Variants of a minibinder against TsaE

The target is the tRNA threonylcarbamoyladenosine biosynthesis protein TsaE, from the Terrabacteria group.

Target sequence: MNSYQIRSKSADETMAFASRLAKQLQPGDVITLEGNLGAGKTTFTKGLAKGLDIKRTVNSPTFTIIKEYEGIYPLYHIDAYRLGDHEEDLGLDEYFEGDGITVVEWAKFIEDELPEEYINIQIRYTEDDGRFIELNPIGERFEKLCRELVE

Starting binder sequence: SEEELEGLTPGERRERQAKIDDIFRILSDFLKEALPFAREAGDDDFYAHLLQIQSNAQEDVKTATIAELDELRERFLGRIAVFKERIRRARQ

Co-folded model of the target and the binder:
């Protein structure tokens, strides 16, 4: 599995890249999203939403655990921080096997529940206020998708 | 939504602001305990998530309706209760 990386110089570039990615996604696709506070996770997710023609403002699901948005496909935005510590069955497989695109923050807490194939995305600061967006595809379809997206 | 917020009566606007103030009072009280605990425990993930909670709450309330604020508060209290119990057990 290869890692792919692009440089973004602005929030607009991050959103544009995420929008291009979103247009290549299909129902059932899962993205895991990582980055420190302020690194651009929300900007990236807004870009995905734009690519799916979502009209509502996209905000973090931290309080509600899962937020759902309607677009060309549904977008499911999940904060998985310590979900395994709760006794509730949230039916995550219904999202991963469902009719929409799922974005998961804090996926390390549900690694054993992730589908076999997905894209891990890491966003980090650069020294000049830019961002690196690292794509780590898991699965051949996503490998090809990420390669073509950054080439 | 922003459109729903524009239609609020003055009384509804005061009610909404009171709910926002209450949410941040609850958050502030919790973070006074939770942030030092996370740092002392060396739990970098917990510390980062707590800061994310604070930042996200500030954004969420900007567009939340009164009904959404009630829902946010209830979910928030539930998550806080779980974290508080773990902090309490760890200190015994």
């Amino acid at each position: 599995m290869n890692s792919y990386q692009i440089r973004s110089k602005s929030a607009d570039e991050t959103m544009a890249f995420a929008s291009r990615l979103a247009k290549q996604l299909q129902p059932g696709d899962v993205i895991t999203l990582e980055g420190n506070l302020g690194a651009g996770k929300t900007t990236f997710t807004k870009g995905l939403a734009k690519g799916l023609d979502i009209k509502r403002t996209v905000n973090s699901p931290t309080f509600t655990i899962i937020k759902e948005y309607e677009g060309i496909y549904p977008l499911y935005h999940i904060d998985a921080y310590r979900l395994g510590d709760h006794e509730e069955d949230l039916g995550l497989d219904e999202y991963f096997e469902g009719d929409g695109i799922t974005v998961v923050e804090w996926a390390k807490f549900i690694e054993d529940e992730l589908p076999e194939e997905y894209i891990n995305i890491q966003i980090r600061y650069t020294e000049d206020d830019g961002r690196f967006i690292e794509l780590n595809p898991i699965g051949e379809r996503f490998e090809k998708l990420c390669r073509e997206l950054v080439e | 939504s922003e459109e729903e917020l524009e239609g609020l009566t003055p009384g509804e606007r005061r009610e909404r602001q009171a709910k926002i103030d209450d949410i941040f009072r609850i958050l502030s009280d919790f973070l006074k305990e939770a942030l030092p605990f996370a740092r002392e425990a060396g739990d970098d993930d917990f510390y980062a998530h707590l800061l994310q909670i604070q930042s996200n709450a500030q954004e969420d309330v900007k567009t939340a309706t009164i009904a959404e604020l009630d829902e946010l508060r209830e979910r928030f209290l539930g998550r806080i209760a779980v974290f508080k119990e773990r902090i309490r057990r760890a200190r015994q």

Every structure and outcome here reflects how a prediction model sees the interface, and none comes from an experiment.

1. Q: Phe76, in helix 4 of the starting binder, rests against target Phe63. What does the mutation F76L do? A: By the model, this variant is more likely to bind, and it becomes the working design. Leu76 still packs against Phe63. The contacts do not explain the gain, though a smaller hydrophobic side chain may fit more easily beside the target's ring.

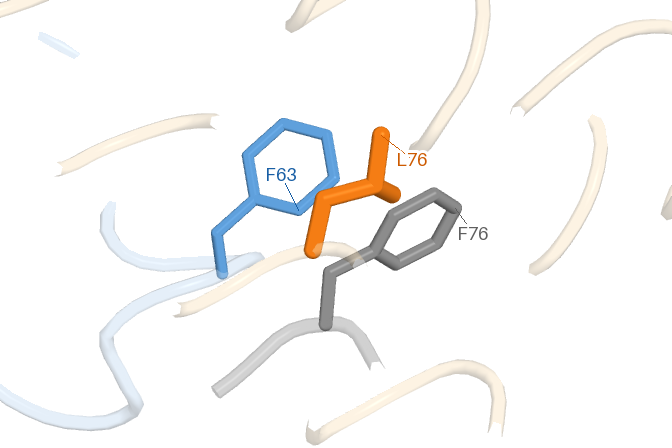
F76L beside target Phe63, with the old side chain in gray, the new one in orange and the target in blue. The close-ups each come from a single predicted structure, whose polar contacts are dashed; the text follows the consensus of the predictions, so the two can differ.

2. Q: Binder Asp60, in helix 3, lies against target Asn59. How does D60T fare? A: The predicted chance of binding is about the same, so the working design keeps Asp60. Thr60 only grazes target Asn59 and Phe63, which suggests that neither side chain contributes much in this setting.

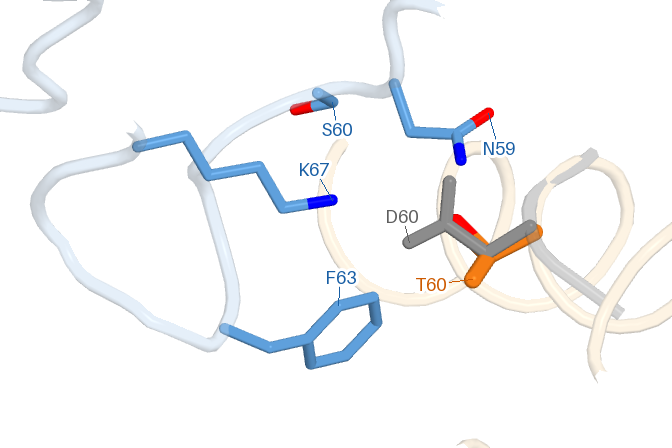
D60T with target Asn59, Ser60, Phe63 and Lys67.

3. Q: Ile53, in the binder's helix 3, contacts Thr62 and Phe63 in a target loop. What comes of I53L? A: The model finds binding about as likely as before, and Ile53 stays. Leu53 touches the same residues, while binder Arg79 picks up a contact with target Ile65. Rearranging the branches of a hydrophobic side chain seems to offer this loop nothing new.

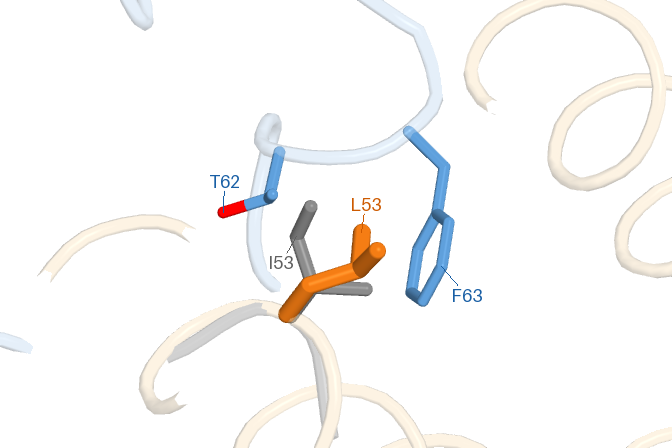
I53L with target Thr62 and Phe63.

4. Q: Binder Ile26 sits in helix 2 and has no consistent contact with the target. What is the effect of I26R? A: The variant is about as likely to bind as the working design, by the model, and is set aside. Arg26 also finds no lasting partner on the target, probably why so sharp a change in chemistry matters so little.

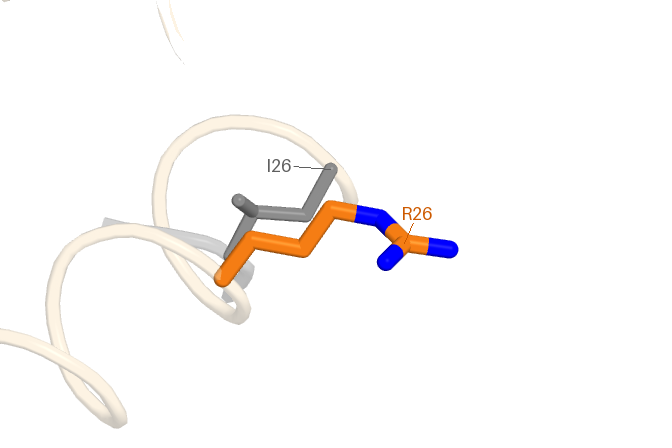
I26R, with no target residue near enough to be drawn.

5. Q: Arg75, in the binder's helix 4, leans on target Phe63 and Thr64. What happens with R75N? A: Binding becomes more likely in the model's view, and the mutation joins the working design. Asn75 touches Phe63 but not Thr64, and binder Asp45 now packs against target Lys108. A short, neutral side chain may suit the edge of this aromatic patch better than a long, charged one.

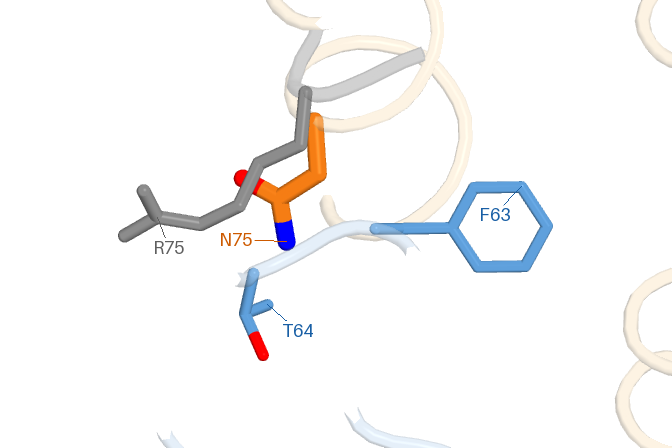
R75N with target Phe63 and Thr64.

6. Q: Binder Asp43, in a loop, forms a salt bridge with target Arg82. Binder Arg79, in helix 4, hydrogen-bonds to the backbone of target Thr62 and touches Ile65. How do D43G and R79K fare together? A: The pair is less likely to bind, by the model, and neither mutation is kept. Gly43 has no stable target contact, while Lys79 retains the backbone bond and lies against Thr62 and Phe63. Binder Phe46 and Phe83 gain contact with target Leu83, but Phe83 leaves target Tyr81 and binder Ala48 leaves target Trp106. The lost salt bridge or a floppier loop could be responsible, although the effects of the two mutations cannot be separated.

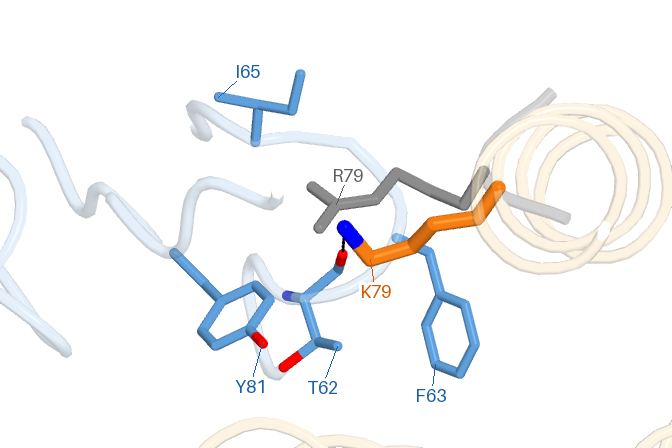
R79K with target Thr62, Phe63, Ile65 and Tyr81.

7. Q: In the working design, binder Arg79 still reaches target Ile65 and the Thr62 backbone. What does R79W do? A: The modelled likelihood of binding hardly moves, so Arg79 remains. Trp79 gives up those contacts to pack against target Phe63. Among other shifts, binder Asp60 replaces Asn56 in bonding to target Ser60, binder Arg86 gains a salt bridge with target Asp85, and binder Ala57 parts from Phe63. The gains and losses appear to cancel.

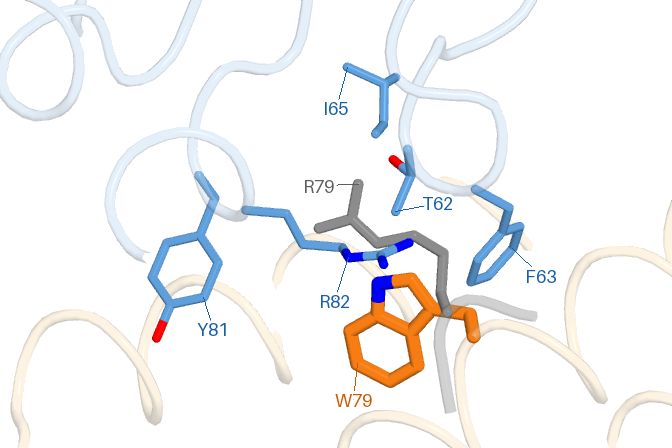
R79W with target Thr62, Phe63, Ile65, Tyr81 and Arg82.

8. Q: Binder Ile53 sits against target Thr62 and Phe63. What is the result of I53Q? A: The model rates this variant far more likely to bind, and it becomes the working design. Gln53 preserves the packing and adds hydrogen bonds to target Asp79 and the backbone of Pro61 and Phe63. Nearby, binder Leu27 meets Phe63 and binder Asp60 bonds to target Asn59, although binder Gln52 and Asn56 lose their bonds to target Lys41 and Ser60, respectively. The likely reason for the gain is that an amide can satisfy polar backbone groups in the loop, which neither isoleucine nor leucine can do.

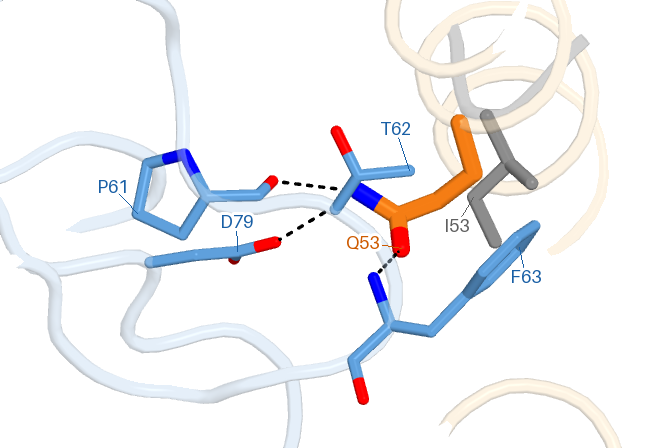
I53Q with target Pro61, Thr62, Phe63 and Asp79.

9. Q: Binder Asp45, in helix 3, touches target Trp106 and Phe109 and forms a salt bridge with Lys108. How does D45E compare? A: It is less likely to bind, by the model, and Asp45 is retained. Glu45 keeps these partners and also packs against Lys108. Binder Arg79 gains contact with target Phe63, but binder Ala48 comes away from Trp106. The charge is unchanged, so the extra length may be disturbing how the helix sits on the tryptophan.

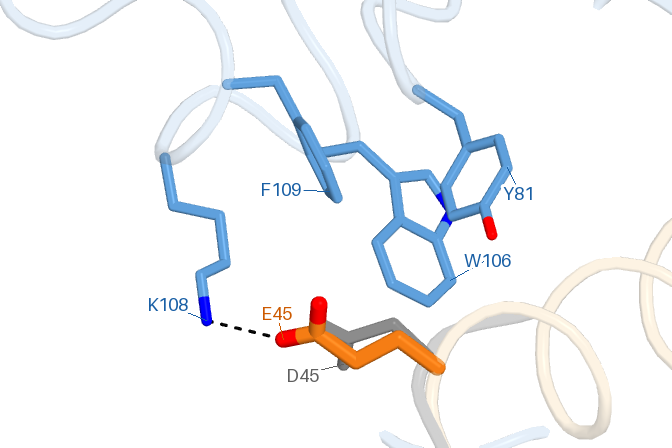
D45E with target Tyr81, Trp106, Lys108 and Phe109.

10. Q: In the binder's helix 3, Gln52 hydrogen-bonds to target Glu105 and Trp106, while Thr63 just brushes target Thr57 and Asn59. What follows from Q52K with T63N? A: Predicted binding is far less likely, and both mutations are dropped. The model cannot place this binder with confidence, so no new contacts can be described. Losing the hydrogen bonds of Gln52 is the more plausible cause, given how little Thr63 touches, but neither mutation is tested alone.

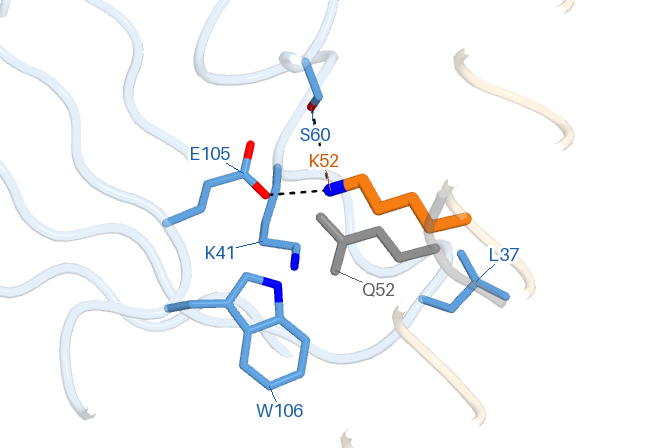
Q52K with target Leu37, Lys41, Ser60, Glu105 and Trp106.

11. Q: Binder Asn75 rests on target Phe63. What does N75D change? A: By the model, the design becomes less likely to bind, so Asn75 stays. Asp75 still touches Phe63, as binder Arg79 now does, while binder Asp60 loses a salt bridge with target Lys67. Asparagine outperforms both arginine and the similarly sized aspartate here, suggesting that a charge of either sign is unwelcome beside the ring.

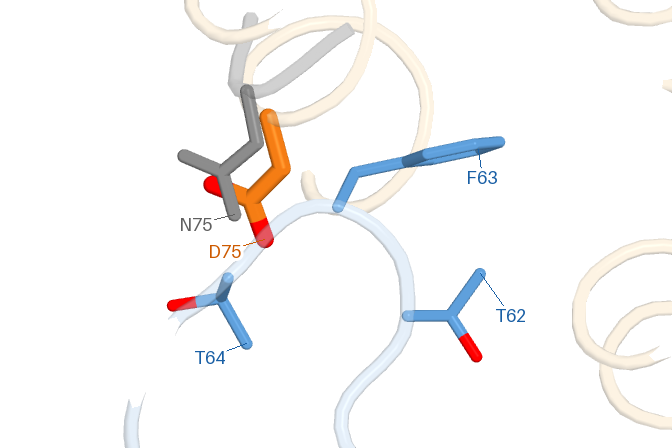
N75D with target Thr62, Phe63 and Thr64.

12. Q: Binder His49, in helix 3, hydrogen-bonds to target Asp79 and packs against Asp79, Tyr81 and Trp106. How does H49V turn out? A: This variant is far less likely to bind, according to the model, and His49 is kept. Val49 touches Tyr81 and Trp106 but no longer Asp79, and binder Gln53 loses its bond to the target Pro61 backbone. New contacts elsewhere, including a salt bridge from binder Arg79 to target Asp79, do not make up the difference. Histidine probably suits this site because it both fits against aromatic rings and bonds to the acid beside them.

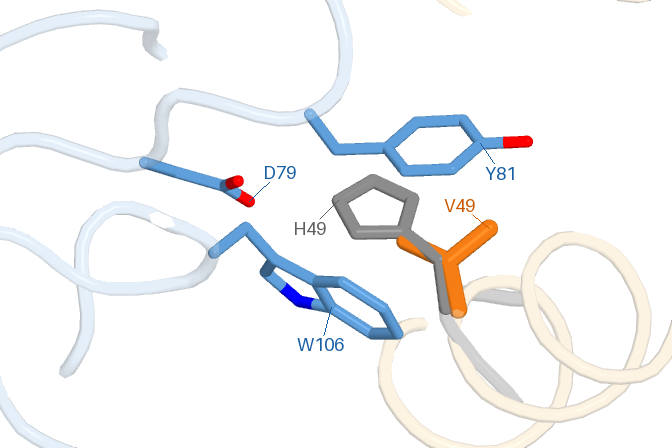
H49V with target Asp79, Tyr81 and Trp106.

13. Q: Binder Gln53 lies against target Thr62 and Phe63 and bonds to Asp79 and the backbone of Pro61 and Phe63, while binder Arg79 now lacks a regular partner. What do Q53H and R79F do together? A: They make binding more likely, by the model, and both enter the working design. His53 holds the glutamine's contacts except the bond to Pro61, and Phe79 settles against Phe63. Binder Phe83 gains contact with target Tyr81 and Arg82, while binder Asp60 loses its polar links to target Asn59 and Lys67. Fuller burial of Phe63 may help, but the credit belongs to the pair.

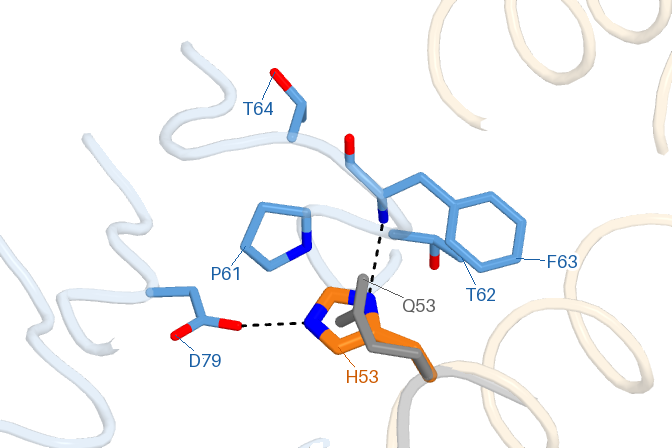
Q53H with target Pro61, Thr62, Phe63, Thr64 and Asp79.

14. Q: Binder His53 packs against target Thr62 and Phe63 and bonds to Asp79 and the Phe63 backbone. What is the effect of H53F? A: The model judges binding far less likely, and the working design is unchanged. Phe53 keeps the packing but makes no hydrogen bonds. Binder Leu27 also loses contact with Phe63, and the contacts around Thr62 rearrange. A ring alone is apparently not enough, and this one may cover polar target groups while leaving them unpaired.

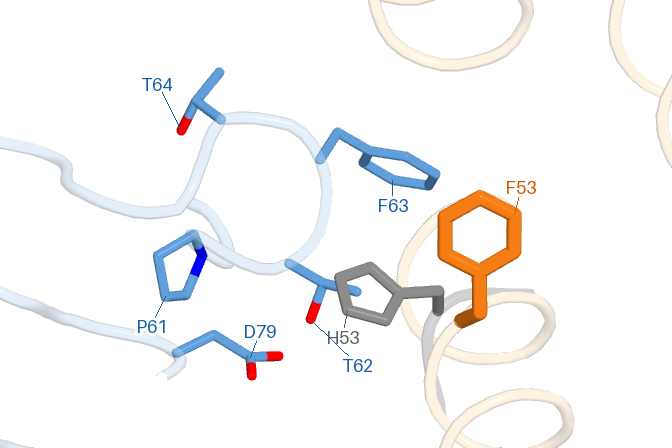
H53F with target Pro61, Thr62, Phe63, Thr64 and Asp79.

15. Q: Starting again from binder His53 and its contacts with target Thr62, Phe63 and Asp79, how does H53N fare? A: It is about equally likely to bind, by the model, so His53 stays. Asn53 packs against Phe63 and bonds to its backbone without engaging Thr62 or Asp79, and binder Arg89 gains a salt bridge with target Glu87. Glutamine, histidine and asparagine all bond to the Phe63 backbone, which points to that bond as the feature that matters most here.

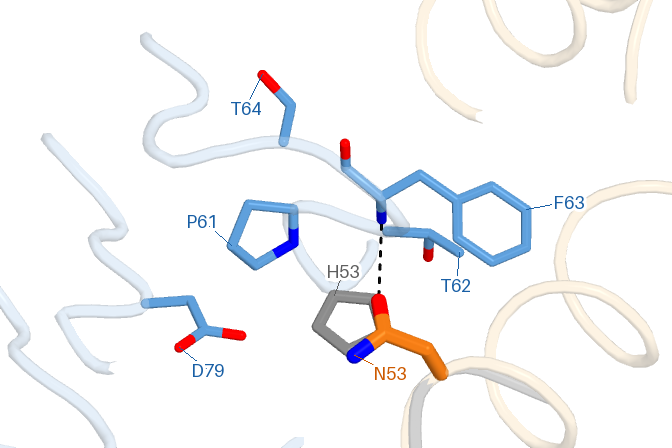
H53N with target Pro61, Thr62, Phe63, Thr64 and Asp79.

16. Q: Binder Arg86, in helix 4, bonds to the backbone of target Arg82 and forms a salt bridge with Asp85. What happens with R86G? A: The prediction is that binding is less likely, and Arg86 is retained. Gly86 has no consistent target contact. Binder Phe83 also loses target Tyr81 and Arg82, and binder His53 loses its bond to target Asp79. Arginine probably anchors this end of the helix, and glycine may also loosen the helix itself.

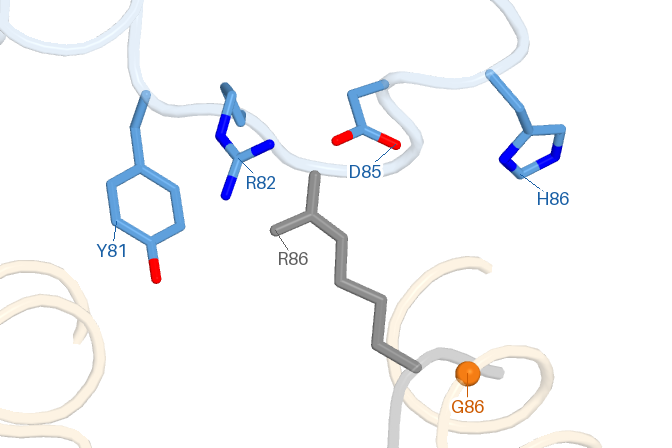
R86G with target Tyr81, Arg82, Asp85 and His86.

The best design overall is variant 13, which differs from the start by I53H, R75N, F76L and R79F. By the model, it is far more likely to bind than the starting binder, and its interface is predicted with confidence.

Final binder sequence: SEEELEGLTPGERRERQAKIDDIFRILSDFLKEALPFAREAGDDDFYAHLLQHQSNAQEDVKTATIAELDELRENLLGFIAVFKERIRRARQ

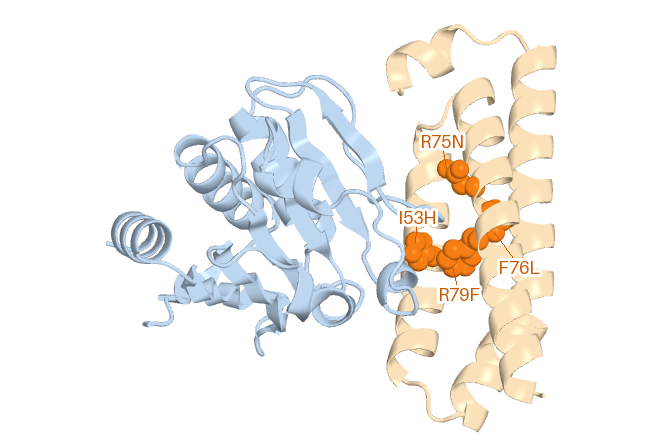
The whole final complex, with the target in pale blue, the binder in pale orange and the side chains that differ from the start as orange spheres.

The predictions favor a binder that surrounds the ring of target Phe63 while hydrogen-bonding to its backbone. Binder position 53 supplies that bond with histidine, glutamine or asparagine. Around the ring, the model prefers leucine to phenylalanine at 76 and neutral asparagine at 75, with binder Leu27, Ala57, Leu72 and Phe79 completing the cover. Phe79 is supported only in combination with His53.

Along the rest of helix 3, the favored pattern is a short acid at 45 for target Lys108, histidine at 49 for target Asp79, Tyr81 and Trp106, and probably glutamine at 52 for target Glu105 and Trp106. In helix 4, arginine at 86 pairs with target Asp85. The predictions argue most strongly against purely hydrophobic replacements that remove the hydrogen bonds at binder positions 49 and 53, and against Q52K with T63N. They also disfavor a charge at 75, a longer acid at 45, glycine at 86, and D43G with R79K.